Scientist: A tyrosine in a loop between helices marks this site on our target, an AlpA family phage regulatory protein from Pseudomonadota.

The target sequence is: MHKSGPDAFLLTIDDVLRMTGYRSRSSIYRLMKRSQIPLPIMVGGGRVRWRSGDIEHWLKSLPTQSYG

The starting nanobody is: QVQLQESGGGLVQAGGSLRLSCTTSGFTSSPYGLSWFRQAPGEEREFVGAINVGDGSTWYADSVKGRFTISRDNAKNTFYLQMNSLKTEDTAVYYCAALTGDDDDDYWVFPILLWGQGTQVTVSS

The predicted pose of the binder on its target:
């Protein structure tokens, strides 16, 4: 799949920020670097997108306890 | 102690409306995001929508887009899920969940999603 659209439920990084609440693209890039968020797919023109299902699954699969 | 508590669930006829509340307490700072999930019997927990706490922007699953609205009471750290035009397939236990953690480069902490206890919504035909 190399094109985004409503039927594919592909998310831009700004959509990922809306879904997660992170304020900065840097937060997403740090999570990617640490392998703590699903990696995006390439959709042509150097653009990346995340599958909405991958982000939704990631959220519900996060640890649920505080280490504070 | 950090806590999330849902309320406002109940029985409603199809086509009706219901507003759920998620009250947050014990947070030293606001969570990054507040999400709603739901789980029908025998199914996996399904994403419903989320609000970015910092800028108030929202994202919704296609199954509820146009019918459900997430909002926040700025004064009380209470979040709402307004559900309109309810359908029998919206019947589920609804959970709020808060994304927390620290993404500071010097003191990074793994992301944690904190869950509420759930509130039952039953939509009858």

Colleague: That is target Tyr22, numbering each chain sequentially rather than by an antibody scheme. All structures and binding effects here are computed, with no experimental test. Each design is compared with the baseline, the best nanobody so far.

Scientist: What does Phe110→Tyr + Leu113→Thr do in CDR3?

Colleague: It is predicted to be strongly deleterious. Originally, Phe110 rests on target Gln36, while Leu113 meets target Leu59 and Leu62 and shares a backbone hydrogen bond with Pro63. The mutant cannot be placed reliably, and neither mutation can be singled out.

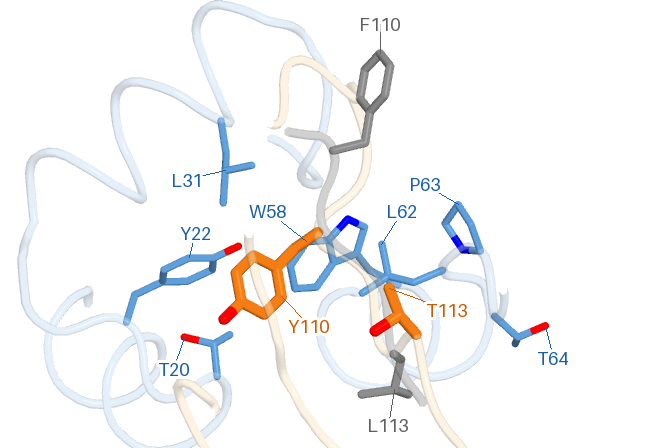
Phe110→Tyr + Leu113→Thr is overlaid on the baseline pose, with old side chains gray, new ones orange and target residues, including Leu31 and Leu62, blue. Throughout, dashed lines are the polar contacts of just the one model drawn; some don't hold up in repeat predictions, and the text doesn't count them.

Scientist: And Leu113→Gly alone?

Colleague: By the model, binding becomes much less likely. Glycine has no side chain to cover target Leu59 and Leu62, and its flexibility may loosen the backbone pairing with Pro63.

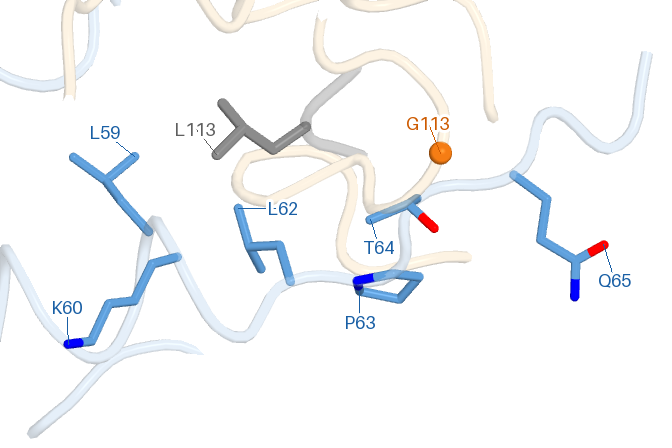
Leu113→Gly is overlaid on the baseline pose near target Leu59, Leu62 and Pro63.

Scientist: What about Asp105→Glu + Pro111→Trp, also in CDR3?

Colleague: The predicted effect is strongly deleterious. In the baseline, Asp105 forms a salt bridge with target Arg30, and Pro111 nestles against target Leu31 and Leu62. Glutamate keeps the charge but reaches farther, and tryptophan adds considerable bulk, so either might spoil the fit.

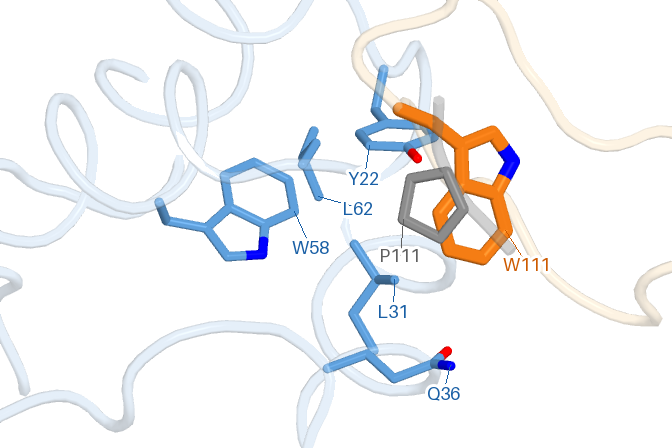
Pro111→Trp is superimposed on the baseline pose beside target Leu31, Trp58 and Leu62.

Scientist: How does Gly54→Leu + Ser57→Glu fare in CDR2?

Colleague: That design is far less likely to bind, by the model. Gly54 originally grazes target Arg23, and Ser57 lies against target Arg18. Glutamate might seem suited to an arginine neighbor, but no dependable complex emerges, leaving the cause unclear.

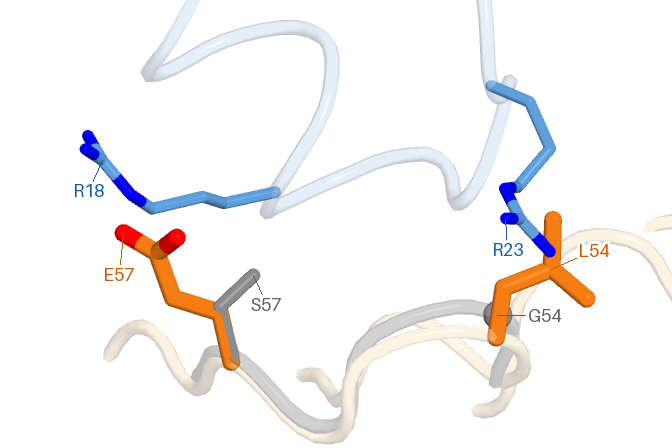
Gly54→Leu + Ser57→Glu is laid onto the baseline pose beside target Arg18 and Arg23.

Scientist: What happens with Pro111→Lys?

Colleague: It is predicted to be highly deleterious. Proline restrains the loop and presents a compact, nonpolar ring to target Leu31 and Leu62. A flexible, charged lysine probably serves neither purpose.

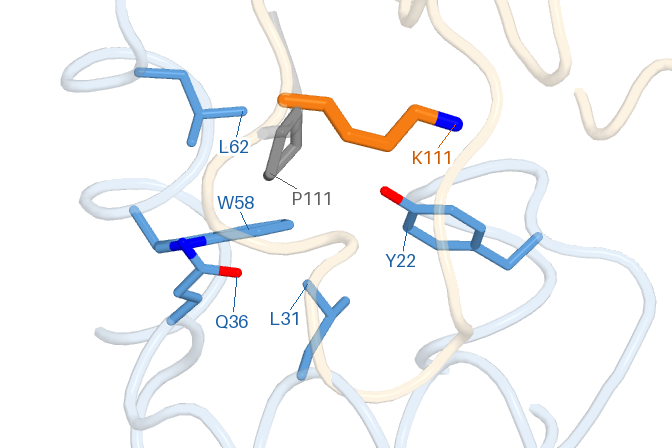
Pro111→Lys is overlaid on the baseline pose near target Leu31, Trp58 and Leu62.

Scientist: And Tyr32→Ala + Asp105→Asn?

Colleague: The model makes binding much less likely. Tyr32, in CDR1, covers target Gly21 and Tyr22. Alanine offers less surface, while asparagine lacks the charge for the salt bridge to target Arg30. Either loss could matter.

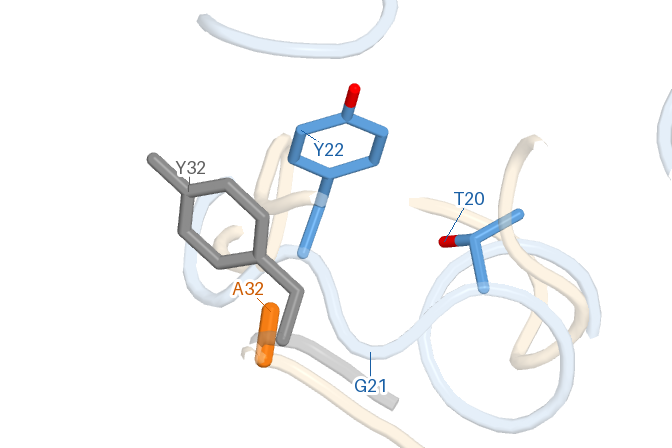
Tyr32→Ala is superimposed on the baseline pose beside target Thr20, Gly21 and Tyr22.

Scientist: What about Phe110→Pro + Ile112→Met?

Colleague: The pair is predicted to be strongly beneficial and becomes the baseline. Position 110 now only brushes target Gln36, which binder Pro111 picks up. Met112 lies against target Pro63, whereas isoleucine meets Thr64 and Gln65, and binder Leu113 gains a backbone hydrogen bond with target Gln65. CDR3 may settle better along this target loop, though the two contributions cannot be separated.

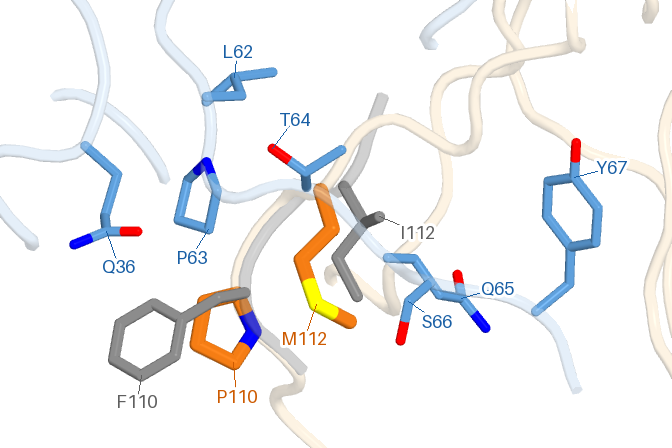
Phe110→Pro + Ile112→Met appears with target Gln36 and Leu62 through Tyr67.

Scientist: How does Pro111→Glu + Leu113→Phe compare?

Colleague: It is much less likely to bind, by the model, and has no trustworthy placement. Glutamate would bring charge to proline's nonpolar partners, target Leu31, Trp58 and Leu62. The bulkier phenylalanine might disturb backbone pairing with target Pro63 and Gln65.

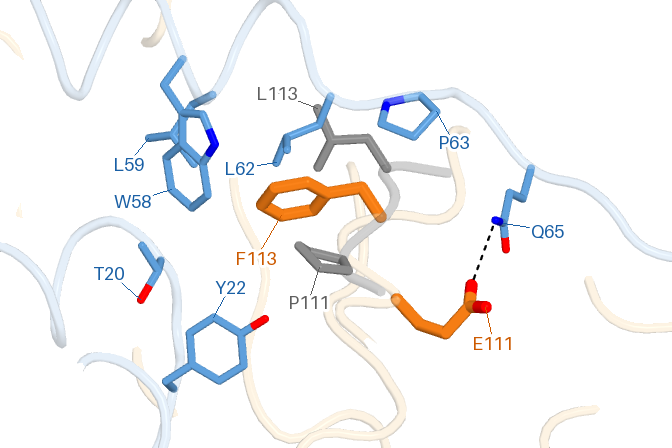
Pro111→Glu + Leu113→Phe is shown with target Trp58, Leu59, Leu62 and Pro63.

Scientist: And Leu113→Lys + Leu114→Tyr?

Colleague: The prediction is strongly deleterious. In the baseline, Leu113 pairs with the target backbone and Leu114 touches target Gln65. Adding charge and bulk could unseat this stretch, although the mutant's arrangement is uncertain.

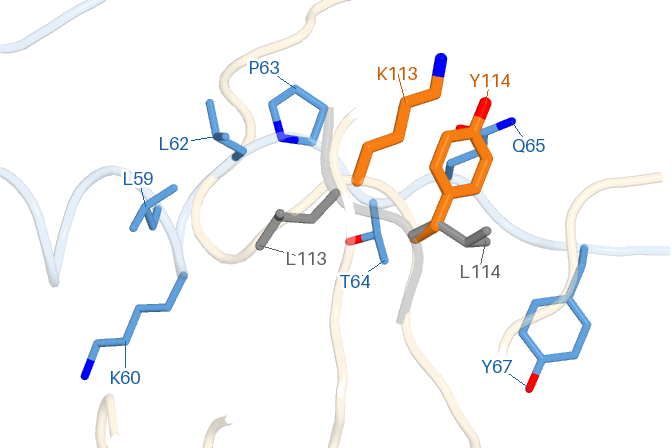
Leu113→Lys + Leu114→Tyr is laid onto the baseline pose near target Leu59, Pro63 and Gln65.

Scientist: What does Tyr32→Lys do?

Colleague: It makes binding more likely, by the model, and is carried forward. Lysine keeps the contacts with target Gly21 and Tyr22, perhaps because its long hydrocarbon stem substitutes for the ring, and its backbone hydrogen-bonds to target Arg23. Binder Trp108 gains a hydrogen bond to target Gln36, while binder Gly33 loses a backbone bond with target Thr20.

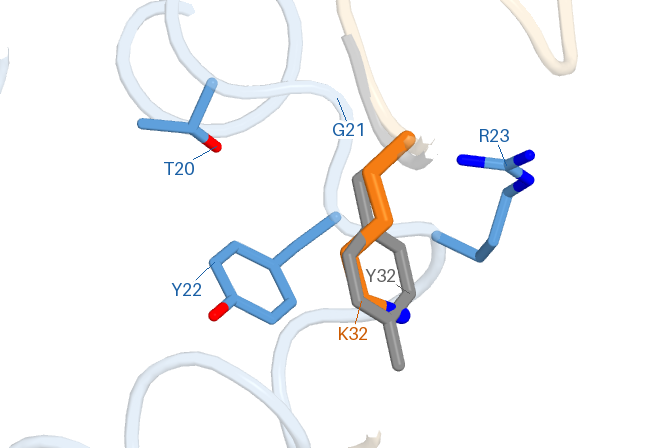
Tyr32→Lys appears beside target Thr20 through Arg23.

Scientist: What about Pro111→Lys + Met112→Ser?

Colleague: Together they are predicted to be highly deleterious. They replace the ring facing target Leu31, Trp58 and Leu62 and shorten the side chain touching target Pro63 and Gln65. Lysine alone fares badly in the starting nanobody, so serine's share is unknown.

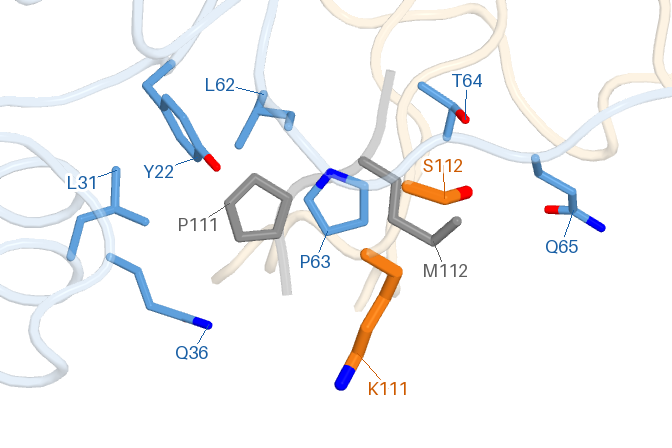
Pro111→Lys + Met112→Ser is overlaid on the baseline pose near target Leu31, Leu62 and Pro63.

Scientist: And Ser57→Tyr + Asp103→Pro?

Colleague: Binding is far less likely, by the model. In CDR3, proline keeps contact with target Tyr22 and Ser27 and adds Leu31, but forfeits aspartate's hydrogen bond to Ser27 and salt bridge with Arg30. Tyr57 retains target Arg18 and reaches Ser4 through Pro6, while nearby contacts shift, with binder Ala50 leaving target Met19. The lost polar bonds may outweigh the added packing.

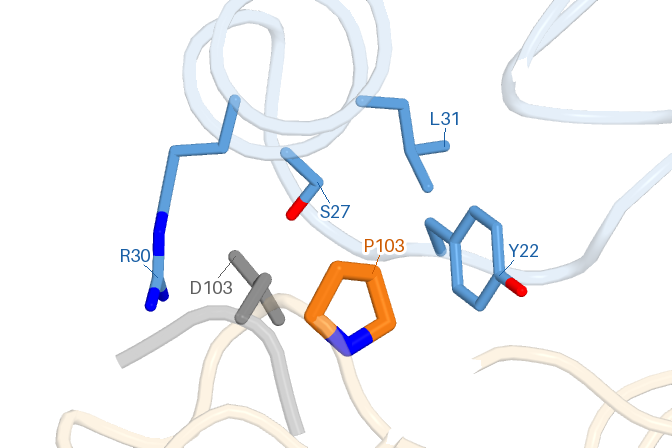
Asp103→Pro is shown with target Tyr22, Ser27, Arg30 and Leu31.

Scientist: How does Thr58→Val fare in CDR2?

Colleague: It is predicted to be neutral, so threonine stays. Both similarly shaped residues only skim target Arg18, which suggests the hydroxyl contributes little.

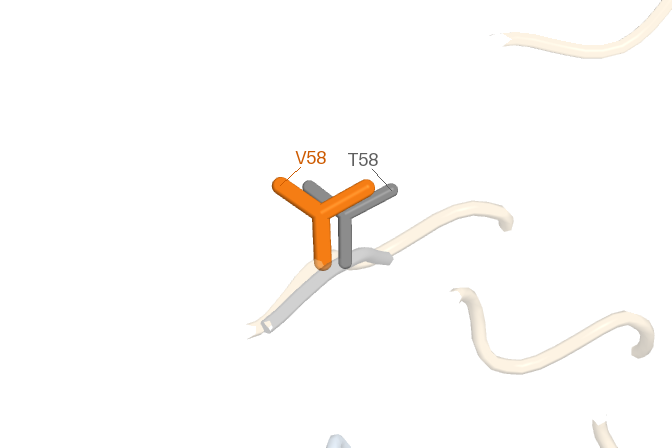
Thr58→Val is shown with no target residue close enough to draw.

Scientist: What happens with Asp103→Tyr?

Colleague: The model rates it much less likely to bind. Aspartate's small, charged side chain engages both target Ser27 and Arg30. Tyrosine, like proline, cannot supply the salt bridge, which plausibly explains the result.

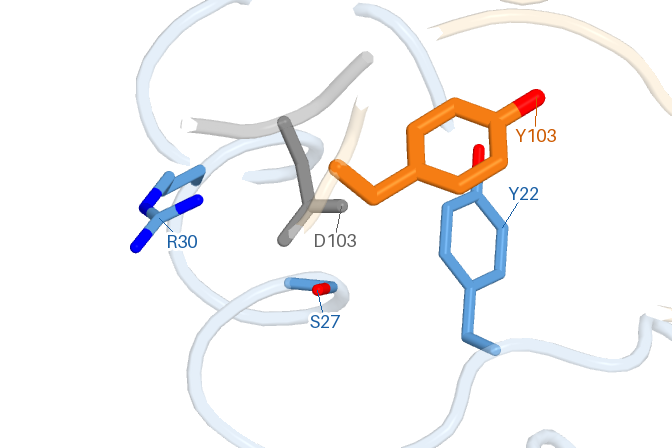
Asp103→Tyr appears beside target Tyr22, Ser27 and Arg30.

Scientist: And Asn52→Met + Asp103→Tyr?

Colleague: That pair is predicted to be strongly deleterious. Asn52, in CDR2, hydrogen-bonds to the target backbone at Leu17 and Tyr22, which methionine's side chain cannot reproduce. However, Asp103→Tyr alone could account for the outcome.

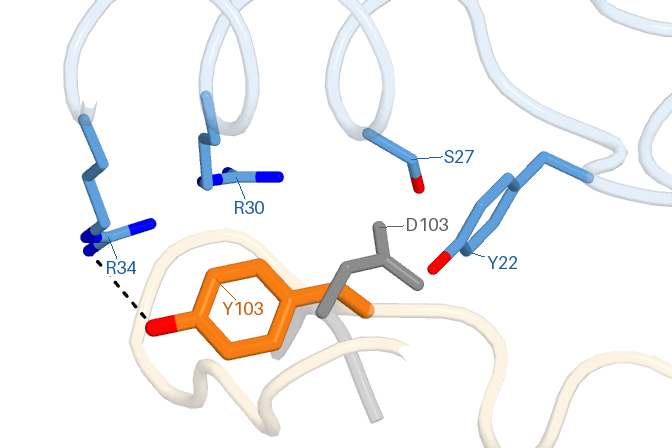
Asp103→Tyr is shown with target Tyr22, Ser27, Arg30 and Arg34.

Scientist: What about Asn52→Arg + Trp59→Phe?

Colleague: It is predicted to be beneficial, and both mutations join the baseline. Arg52 keeps the bond to the backbone of target Tyr22 and trades the Leu17 bond for packing. Phe59 still covers target Leu11, Asp15, Arg18 and Met19, but loses Phe9. Elsewhere, binder Phe37 and Leu113 gain contact with target Leu59, while binder Phe47 leaves it and bonds through its backbone to target Glu56. This reseating may offset the like charges of Arg52 and nearby target Arg18.

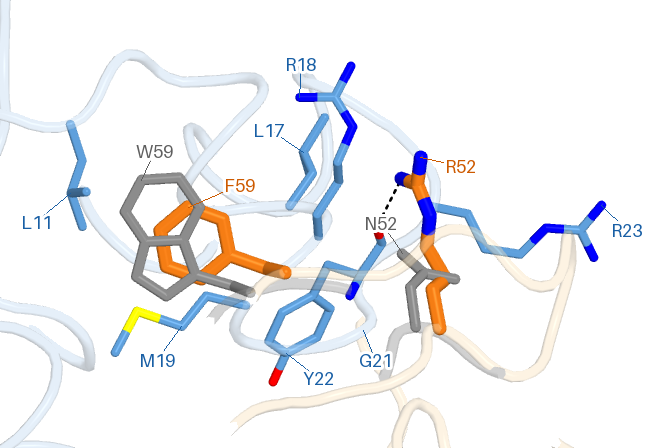
Asn52→Arg + Trp59→Phe appears with target Leu11, Leu17, Arg18, Met19 and Tyr22.

Scientist: What does Gly33→Gln do in CDR1?

Colleague: Binding is about equally likely, by the model, so glycine stays. Glycine hardly reaches target Thr20 and Gly21, whereas glutamine rests on both and hydrogen-bonds to the Met19 backbone. Binder Asp105 also gains a salt bridge with target Arg34. The contacts do not explain the lack of benefit.

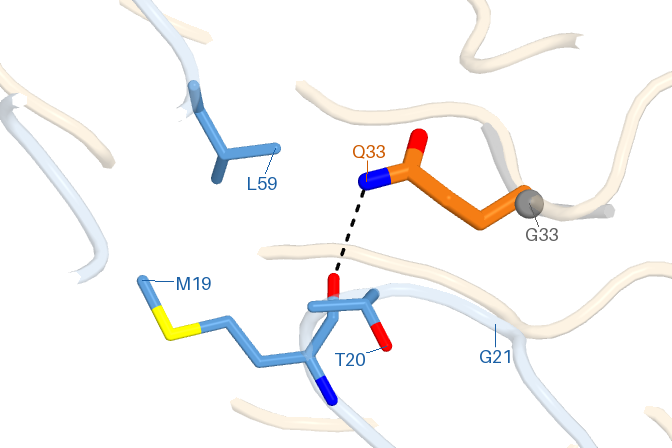
Gly33→Gln is shown beside target Met19, Thr20, Gly21 and Leu59.

Scientist: And Trp108→Gln in CDR3?

Colleague: A strongly deleterious effect is predicted. Tryptophan spans target Leu31, Arg34 and Gln36, while glutamine retains only Arg34. The broad ring probably covers a surface that the smaller, polar side chain cannot.

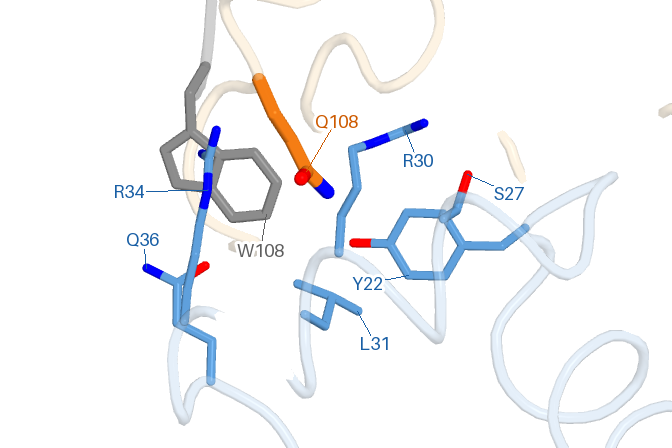
Trp108→Gln appears with target Leu31, Arg34 and Gln36.

Scientist: Which design ranks highest overall?

Colleague: The one carrying Tyr32→Lys + Asn52→Arg + Trp59→Phe + Phe110→Pro + Ile112→Met, which by the model is far more likely to bind than the starting nanobody.

Its sequence is: QVQLQESGGGLVQAGGSLRLSCTTSGFTSSPKGLSWFRQAPGEEREFVGAIRVGDGSTFYADSVKGRFTISRDNAKNTFYLQMNSLKTEDTAVYYCAALTGDDDDDYWVPPMLLWGQGTQVTVSS

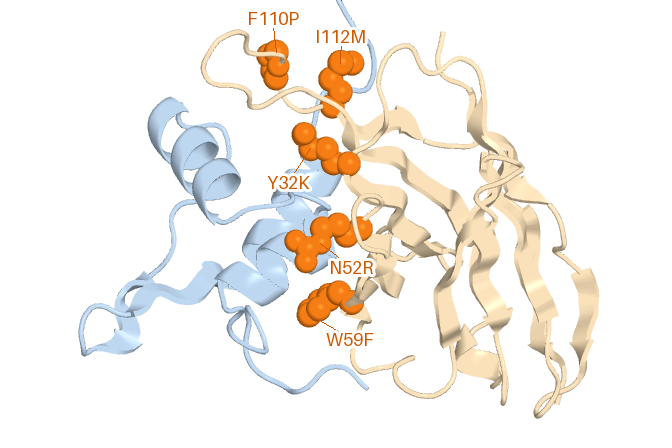
The whole final complex shows the target in pale blue and the binder in pale orange, with side chains that differ from the start as orange spheres.

Scientist: What does this target want from a binder?

Colleague: The predictions favor a closely fitted CDR3: compact Pro111 against target Leu31, Trp58 and Leu62; hydrophobic Leu113 against target Leu59 and Leu62, with backbone pairing to Pro63; broad, aromatic Trp108 across target Leu31, Arg34 and Gln36; and acidic Asp103 at target Ser27 and Arg30. Single mutations support each of these.

They also favor lysine's long side chain at binder position 32, beside target Gly21 and Tyr22. Pro110 with Met112 is favored as a pair, as is Arg52 with aromatic Phe59, which covers target Leu11 and Met19.

They disfavor charge at binder position 111, stripping nonpolar surface from 108 or 113, and giving up the acid at 103. Extra contacts alone, as with binder Gln33, do not ensure better predicted binding.